Scientist: The target is a calcium/calmodulin-dependent protein kinase II association-domain protein from Alphaproteobacteria.

Target sequence: MPTEKIAALLDDWGAALASGDPARIADLYAPDAVLLPTASYQIRLEPGQIRRYFRDIMQRNPSARFMEVHSRVFETVGINSGIYTFTMHRDDGTPFDLVCRFTFVYLLFDEVWKIIEHHSSIMPDQV

Starting minibinder: RRREKASPAETRRILLELIPTLKRLEAEADRGEGVVADAQRAMREAMEQVNPAADPELVEEADSIRIRAILKALANR

Structure prediction before any mutation:
């Protein structure tokens, strides 16, 4: 299994995020996936919780650029780790960026890779 | 040692007091970084006491307001 297929899963996630459709991005997650989200206190353990998290952040019309990606594959498990930059929008429509670290863990279900773990955190203070 | 959680009635009371606090912080978010820390502390202190299963919809409402406040504060910093 080439690591390029695992890295390409980030393109699907980025497109789903930019679509503004919370159901589309939530569908990339397995039914029992765990999301440790950037902006929420709560770890998300159910598909509805994941969908509602993305509904809330999509109010800022986010998009993602992947700055650094490390992809690994172990038979039916894939891992993407790295740094992404979110572009979000202020109330007046002007953009701002948030730089975050991520880990995505995927499992292969019937030839479809699904996210089973996703951790996202804001980079530590970088002054 | 596990922390003892609030009763369902106390959970609801704590969450109903948290929500106006988070709404006030969202309204003040133009002031930046102080709002992020205050919103995180307010949510953490409430969630350490409550049983989230007792009123999951109210927890979700509080967290949605907190998300909006934090994103607005980050946007203004």
């Amino acid at each position: 299994m080439p690591t390029e297929k695992i890295a390409a899963l980030l393109d699907d996630w980025g497109a789903a995020l930019a679509s503004g459709d919370p159901a589309r991005i939530a569908d990339l997650y397995a039914p029992d996936a765990v999301l440790l989200p950037t902006a929420s206190y709560q770890i998300r353990l159910e598909p509805g919780q994941i969908r509602r998290y993305f509904r809330d952040i999509m109010q800022r019309n986010p998009s993602a650029r992947f700055m650094e990606v490390h992809s690994r594959v172990f038979e039916t498990v894939g891992i993407n780790s790295g740094i992404y930059t979110f572009t979000m929008h202020r109330d007046d429509g002007t953009p701002f960026d948030l730089v975050c670290r991520f880990t995505f863990v995927y499992l292969l279900f019937d030839e479809v890779w699904k996210i089973i773990e996703h951790h996202s955190s804001i980079m530590p203070d970088q002054v | 040692r596990r922390r003892e959680k609030a009763s369902p009635a106390e959970t609801r009371r704590i969450l109903l007091e948290l929500i106006p606090t988070l709404k006030r912080l969202e309204a003040e978010a133009d002031r930046g970084e102080g709002v992020v820390a205050d919103a995180q502390r307010a949510m953490r202190e409430a969630m350490e006491q409550v049983n989230p299963a007792a009123d999951p919809e109210l927890v979700e409402e509080a967290d949605s307001i907190r998300i909006r406040a934090i994103l607005k504060a980050l946007a203004n910093r």

All structures and binding outcomes here are computed, not measured.

The binder's Leu74, on helix 3, rests against target Leu98. Is Leu74Tyr likely to hurt the interaction?

Colleague: No, it is predicted to help greatly, and this mutant becomes the current lead. Tyr74 keeps the contact with target Leu98 and also reaches Ile122, so the larger ring probably covers more of that hydrophobic patch.

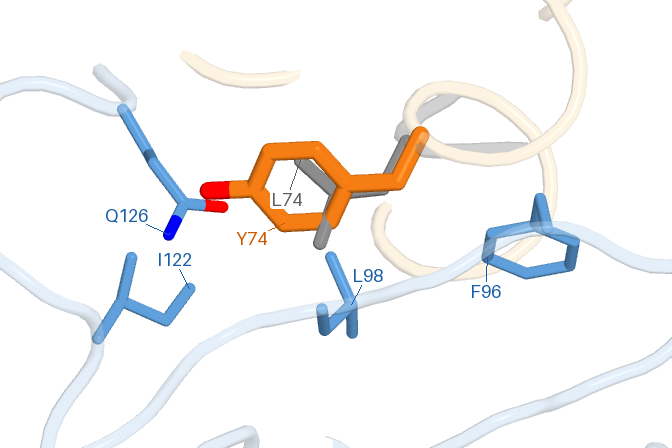
Leu74Tyr, with the old side chain gray, the new one orange, and target Phe96, Leu98, Ile122 and Gln126 blue. Throughout, dashed lines are the polar contacts of just the one model drawn; some don't hold up in repeat predictions, and the text doesn't count them.

Scientist: Binder Glu60 forms a salt bridge with target Arg52. What's the likely effect of Glu60Trp?

Colleague: Likely a large loss in binding, with no reliable bound arrangement emerging. A bulky, neutral ring presumably cannot replace an acid beside the target's arginines.

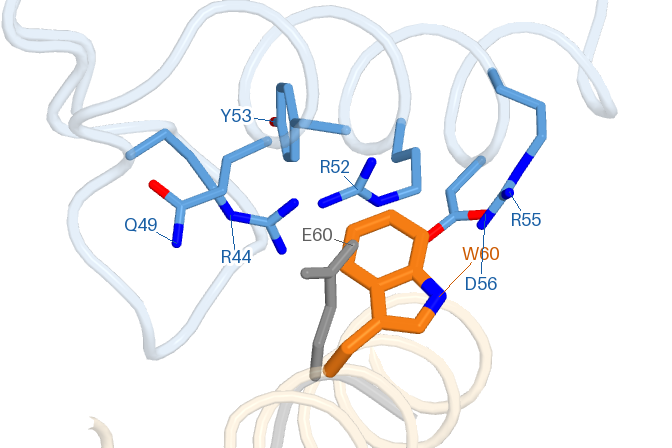
Glu60Trp laid onto the earlier design's pose, near target Arg44, Arg52 and Arg55.

Scientist: Binder Ala75 nestles against target Arg90 and Phe96, its backbone hydrogen-bonding to that arginine. Does Ala75Leu outperform the current lead?

Colleague: No, it is predicted to underperform badly, and its placement on the target becomes uncertain. Branched leucine may fit poorly where a methyl group sits comfortably.

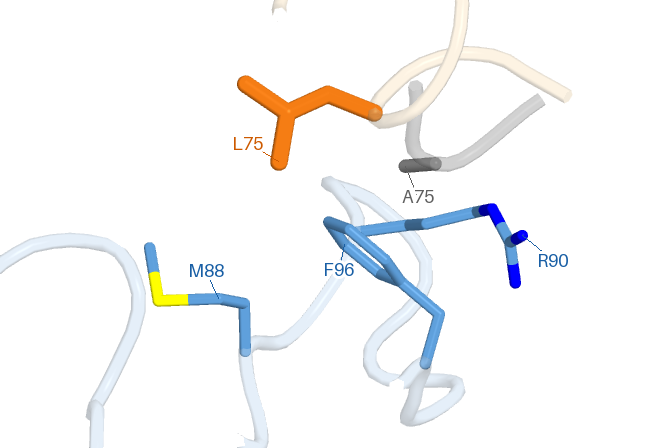
Ala75Leu beside target Met88, Arg90 and Phe96.

Scientist: Binder Asp63 hydrogen-bonds to target Ser40 and the Tyr41 backbone, and pairs with target Arg44. Binder Lys72 grazes target Arg60 and Asp91, while Tyr74 covers its hydrophobic patch. Does Asp63Ser/Lys72Ala/Tyr74His reduce affinity?

Colleague: Yes, predicted affinity falls sharply. Ser63 only brushes target Gln42 and Arg44, Ala72 meets target Phe96, and His74 retains target Ile122 but not Leu98. Binder Ala75 also lets go of target Arg90. Losing the aspartate's polar network is a plausible cause, though the mutations' effects cannot be separated.

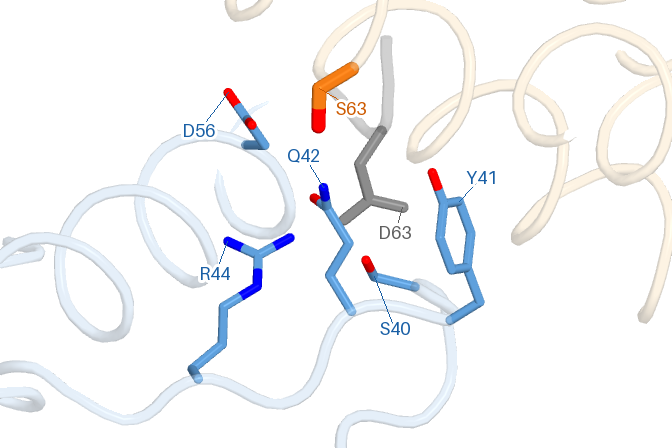
Asp63Ser with target Ser40, Tyr41, Gln42 and Arg44.

Scientist: Binder Glu33, in a loop, skims target Val127. Binder Met43, on helix 2, leans on target Tyr41, and binder Ala75 sits against target Arg90 and Phe96. True or false: Glu33Pro/Met43Glu/Ala75Val would favor binding.

Colleague: False; it is expected to disfavor binding strongly, and no convincing complex forms. A stiffened loop, a charge against target Tyr41 or a beta-branched residue in the helix could each contribute.

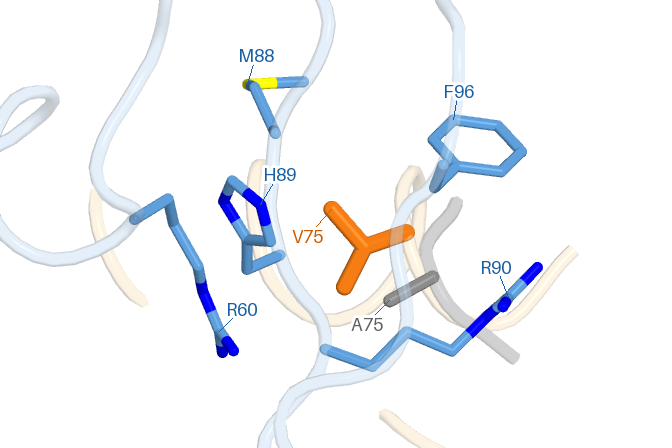
Ala75Val near target Met88, Arg90 and Phe96.

Scientist: Given that faint contact between binder Glu33 and target Val127, how would you characterise the impact of Glu33Asp on the bound state?

Colleague: Its predicted stability is essentially unaltered, so the current lead stays. Asp33 has no lasting target contact, suggesting that the length of this acid matters little.

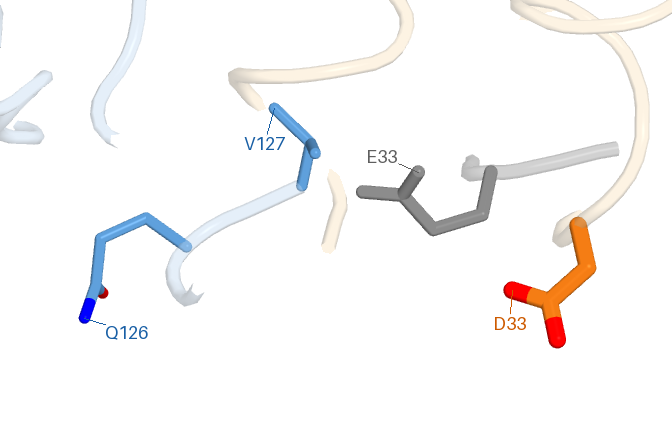
Glu33Asp with target Gln126 and Val127.

Scientist: Binder Asp63 ties together target Ser40, Tyr41 and Arg44. Is Asp63Ile likely to hurt the interaction?

Colleague: Yes, it likely hurts severely, and the binder can no longer be placed with confidence. This single mutation points to the aspartate's importance, probably because isoleucine's side chain supplies neither hydrogen bonds nor charge.

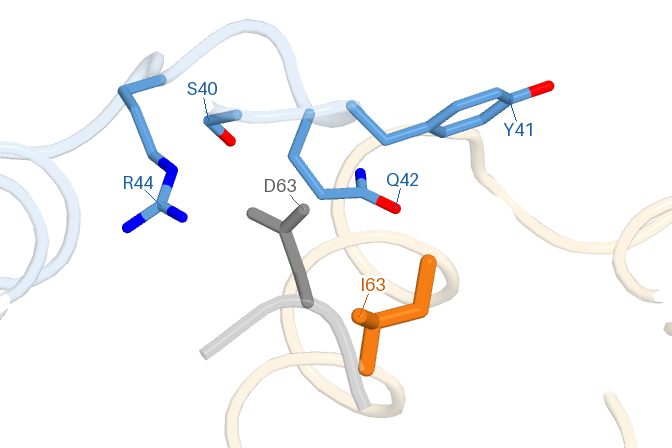
Asp63Ile superimposed on the earlier design's pose, with target Ser40, Tyr41, Gln42 and Arg44.

Scientist: Binder Tyr74 lies against target Leu98 and Ile122. What should we expect from Tyr74Phe?

Colleague: A large predicted loss in binding. Phe74 touches both of the same residues, so the contacts don't explain it. The hydroxyl seems to matter, and ring coverage alone cannot account for tyrosine's advantage.

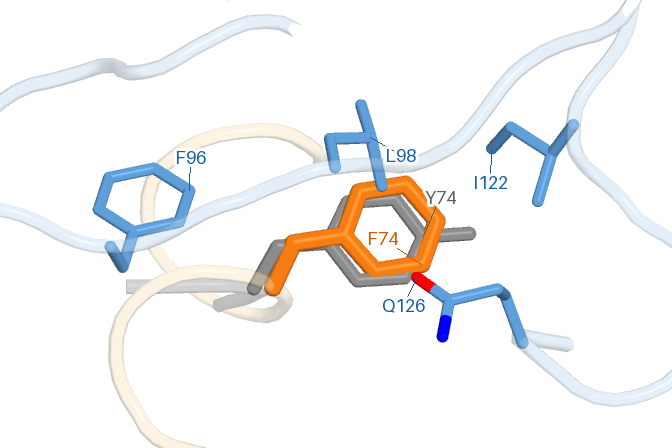
Tyr74Phe among target Phe96, Leu98, Ile122 and Gln126.

Scientist: Binder Ile67 sits among target Ala39, Ser40, Tyr53 and Asp56. Binder Arg77 hydrogen-bonds to the target's Gln126 backbone, and binder Glu33 grazes target Val127. Is it fair to say Glu33Asn/Ile67Phe/Arg77Lys outperforms the current lead?

Colleague: No, it is predicted to underperform. Phe67 trades target Asp56 for Ile57, which binder Leu71 stops touching. Lys77 lacks the hydrogen bond, and Asn33 has no steady partner. The ring may disturb neighbouring packing, but the lost bond could also contribute.

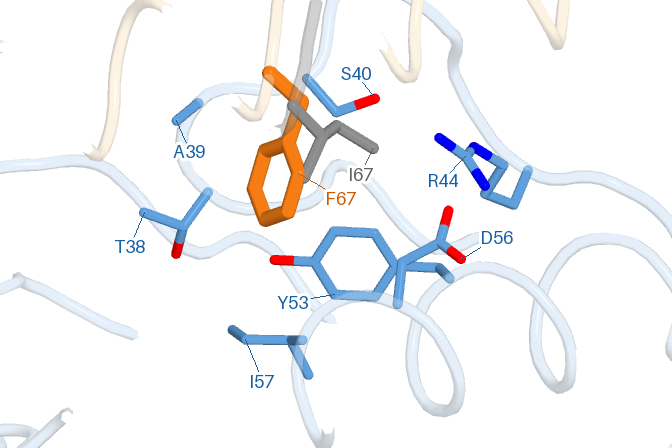
Ile67Phe with target Ala39, Ser40, Tyr53, Asp56 and Ile57.

Scientist: Binder Met47 and Arg66 both touch target Tyr41, and the arginine hydrogen-bonds to the target's Ala39 backbone. Binder Ala75 meets target Arg90 and Phe96. Does Met47Phe/Arg66Met/Ala75Gln lower affinity?

Colleague: Yes, computed affinity drops. Phe47 contacts target Gln42, Met66 keeps target Tyr41 but loses the hydrogen bond, and Gln75 preserves alanine's contacts. Target Tyr41 also loses its packing with binder Met43 and its backbone bond to binder Asp63. A looser grip on that loop may be responsible, though no single mutation can be blamed.

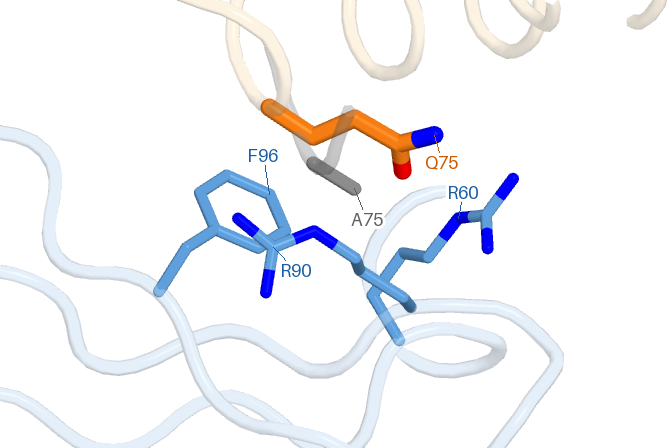
Ala75Gln beside target Arg60, Arg90 and Phe96.

Scientist: Binder Ala27, on helix 1, and Gly34, in a loop, make no persistent target contact, while binder Arg66 engages target Ala39 and Tyr41. True or false: Ala27Glu/Gly34Asp/Arg66Gln would favor binding.

Colleague: True, according to the prediction, and all three mutations join Tyr74 in the current lead. Gln66 lies against target Ser40 and Tyr41 and hydrogen-bonds to the latter's backbone, a bond binder Asp63 gives up. The binder's Arg44 now touches target Tyr41 too. Glutamine's amide may suit this loop, but the new acids could contribute even without steady target contacts.

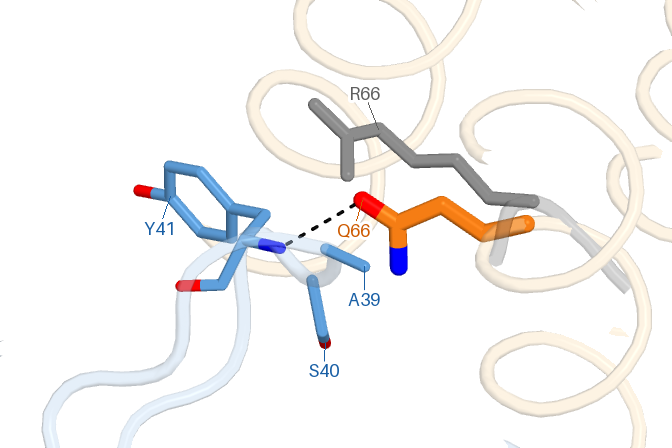
Arg66Gln next to target Ala39, Ser40 and Tyr41.

Scientist: In this lead, the binder's terminal Arg77 only brushes target Asp125. How does Arg77Pro affect the bound state?

Colleague: It is modelled as about equally stable, and the mutation is not kept. Pro77 makes no consistent contact, so this end probably contributes little here.

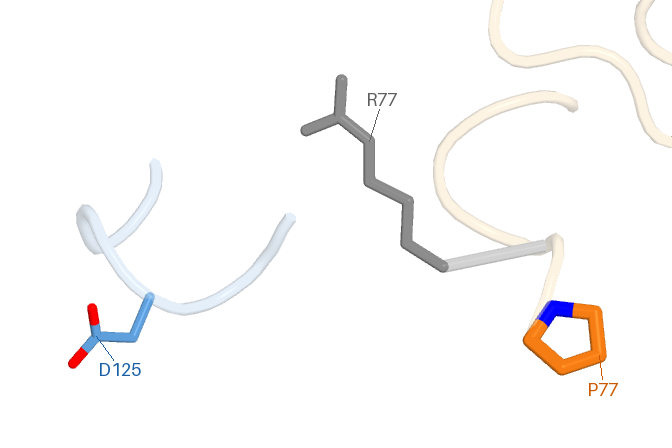
Arg77Pro with target Asp125.

Scientist: Binder Ser64 hydrogen-bonds to target Asp56. Would Ser64Tyr harm the interaction?

Colleague: Yes, the predicted harm is large, and no dependable binding mode appears. Tyrosine also has a hydroxyl, but its ring probably holds it too far out and crowds the interface.

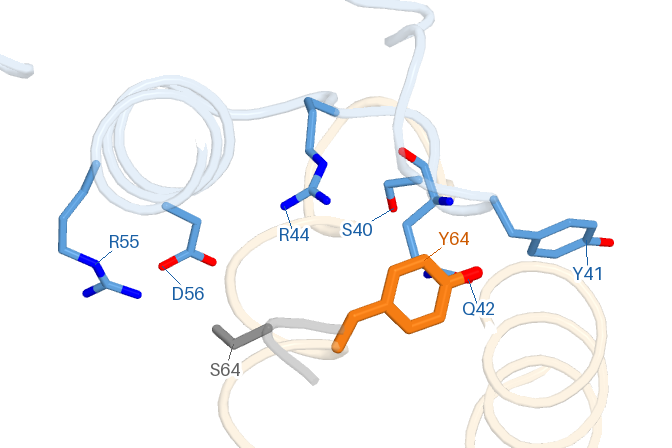
Ser64Tyr overlaid on the earlier design's pose, near target Arg44, Arg55 and Asp56.

Scientist: Binder Gln66 touches target Ser40 and Tyr41 and bonds to the latter's backbone. What's the likely effect of Gln66Tyr?

Colleague: Likely no real change, so Gln66 stays. Tyr66 contacts only target Ser40, but binder Asp63 regains its bond to the target's Tyr41 backbone, which may compensate.

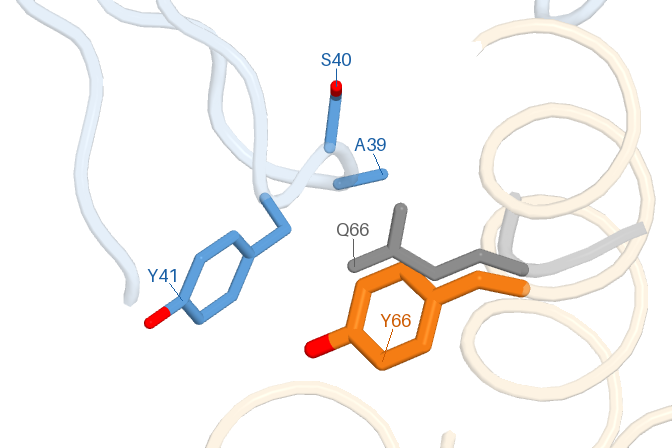
Gln66Tyr beside target Ala39, Ser40 and Tyr41.

Scientist: The binder's own Arg44 rests on target Tyr41. Does the Arg44Val mutant outperform the current lead?

Colleague: No, it is expected to bind less well. Val44 still touches target Tyr41, but binder Gln66 stops packing against target Ser40 and Tyr41. Short, beta-branched valine may alter how the helices meet this loop.

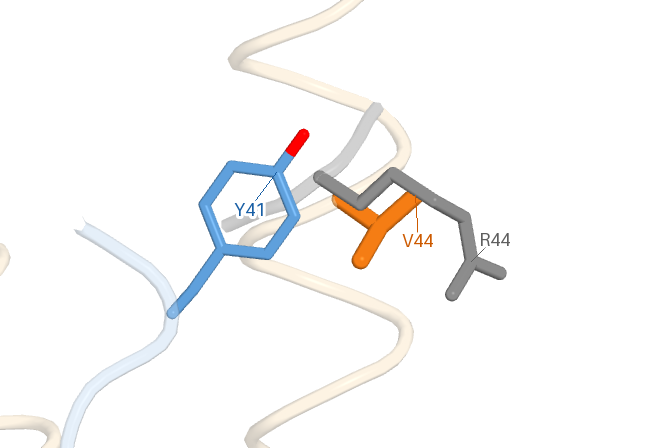
Arg44Val with target Tyr41.

Scientist: Binder Ile67 still fits among target Ala39, Ser40, Tyr53 and Asp56. Does Ile67Arg reduce affinity?

Colleague: Yes, it reduces predicted affinity. Arg67 gains a hydrogen bond to target Ser40 and a salt bridge to target Asp56, but comes close to the target's positive Arg44. Repulsion and the cost of burying a charge may outweigh those gains.

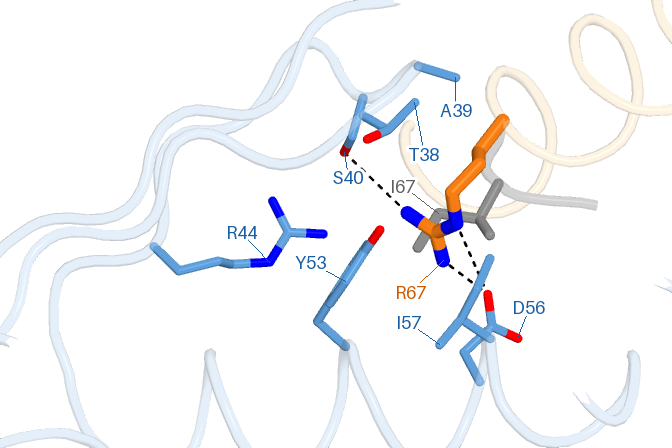
Ile67Arg among target Ala39, Ser40, Arg44, Tyr53 and Asp56.

Scientist: Which design comes out best overall?

Colleague: The one carrying Ala27Glu/Gly34Asp/Arg66Gln/Leu74Tyr. It is predicted to bind far better than the starting design, with a confidently modelled interface.

Its sequence: RRREKASPAETRRILLELIPTLKRLEEEADRGEDVVADAQRAMREAMEQVNPAADPELVEEADSIQIRAILKAYANR

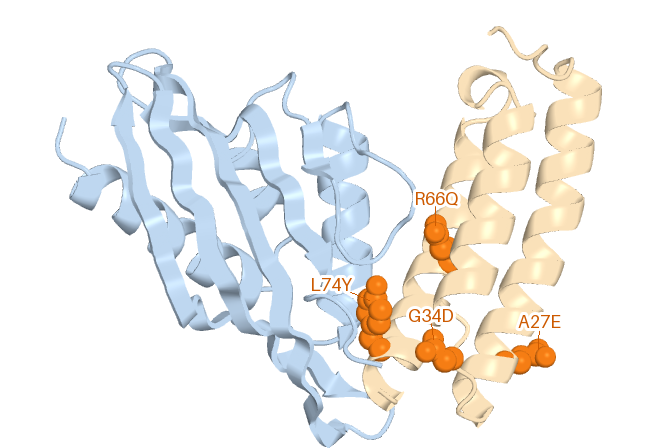
The whole final complex, with the target pale blue, the binder pale orange and side chains that differ from the start as orange spheres.

Scientist: What does this target want from a binder?

Colleague: The predictions favor an interface carried by helix 3, polar at one end and largely hydrophobic at the other. The polar end calls for an acid at binder position 60 facing target Arg52, aspartate at 63 for target Ser40 and Arg44, and a small hydrogen-bond donor at 64 for target Asp56.

Further along, they favor isoleucine at 67 against target Tyr53, tyrosine at 74 over target Leu98 and Ile122, and alanine at 75 beside target Arg90 and Phe96. Binder Leu71 adds packing, though it is never varied. Around target Tyr41 and Gln42, helix 2 contributes binder Met43, Arg44 and Met47, while position 66 on helix 3 accepts glutamine or tyrosine. Positions 33 and 77 appear to allow some freedom.

The predictions argue against hydrophobic replacements for the acids at 60 and 63, a large ring at 64, valine at 44, a positive charge at 67, leucine at 75, and removing the hydroxyl from binder Tyr74.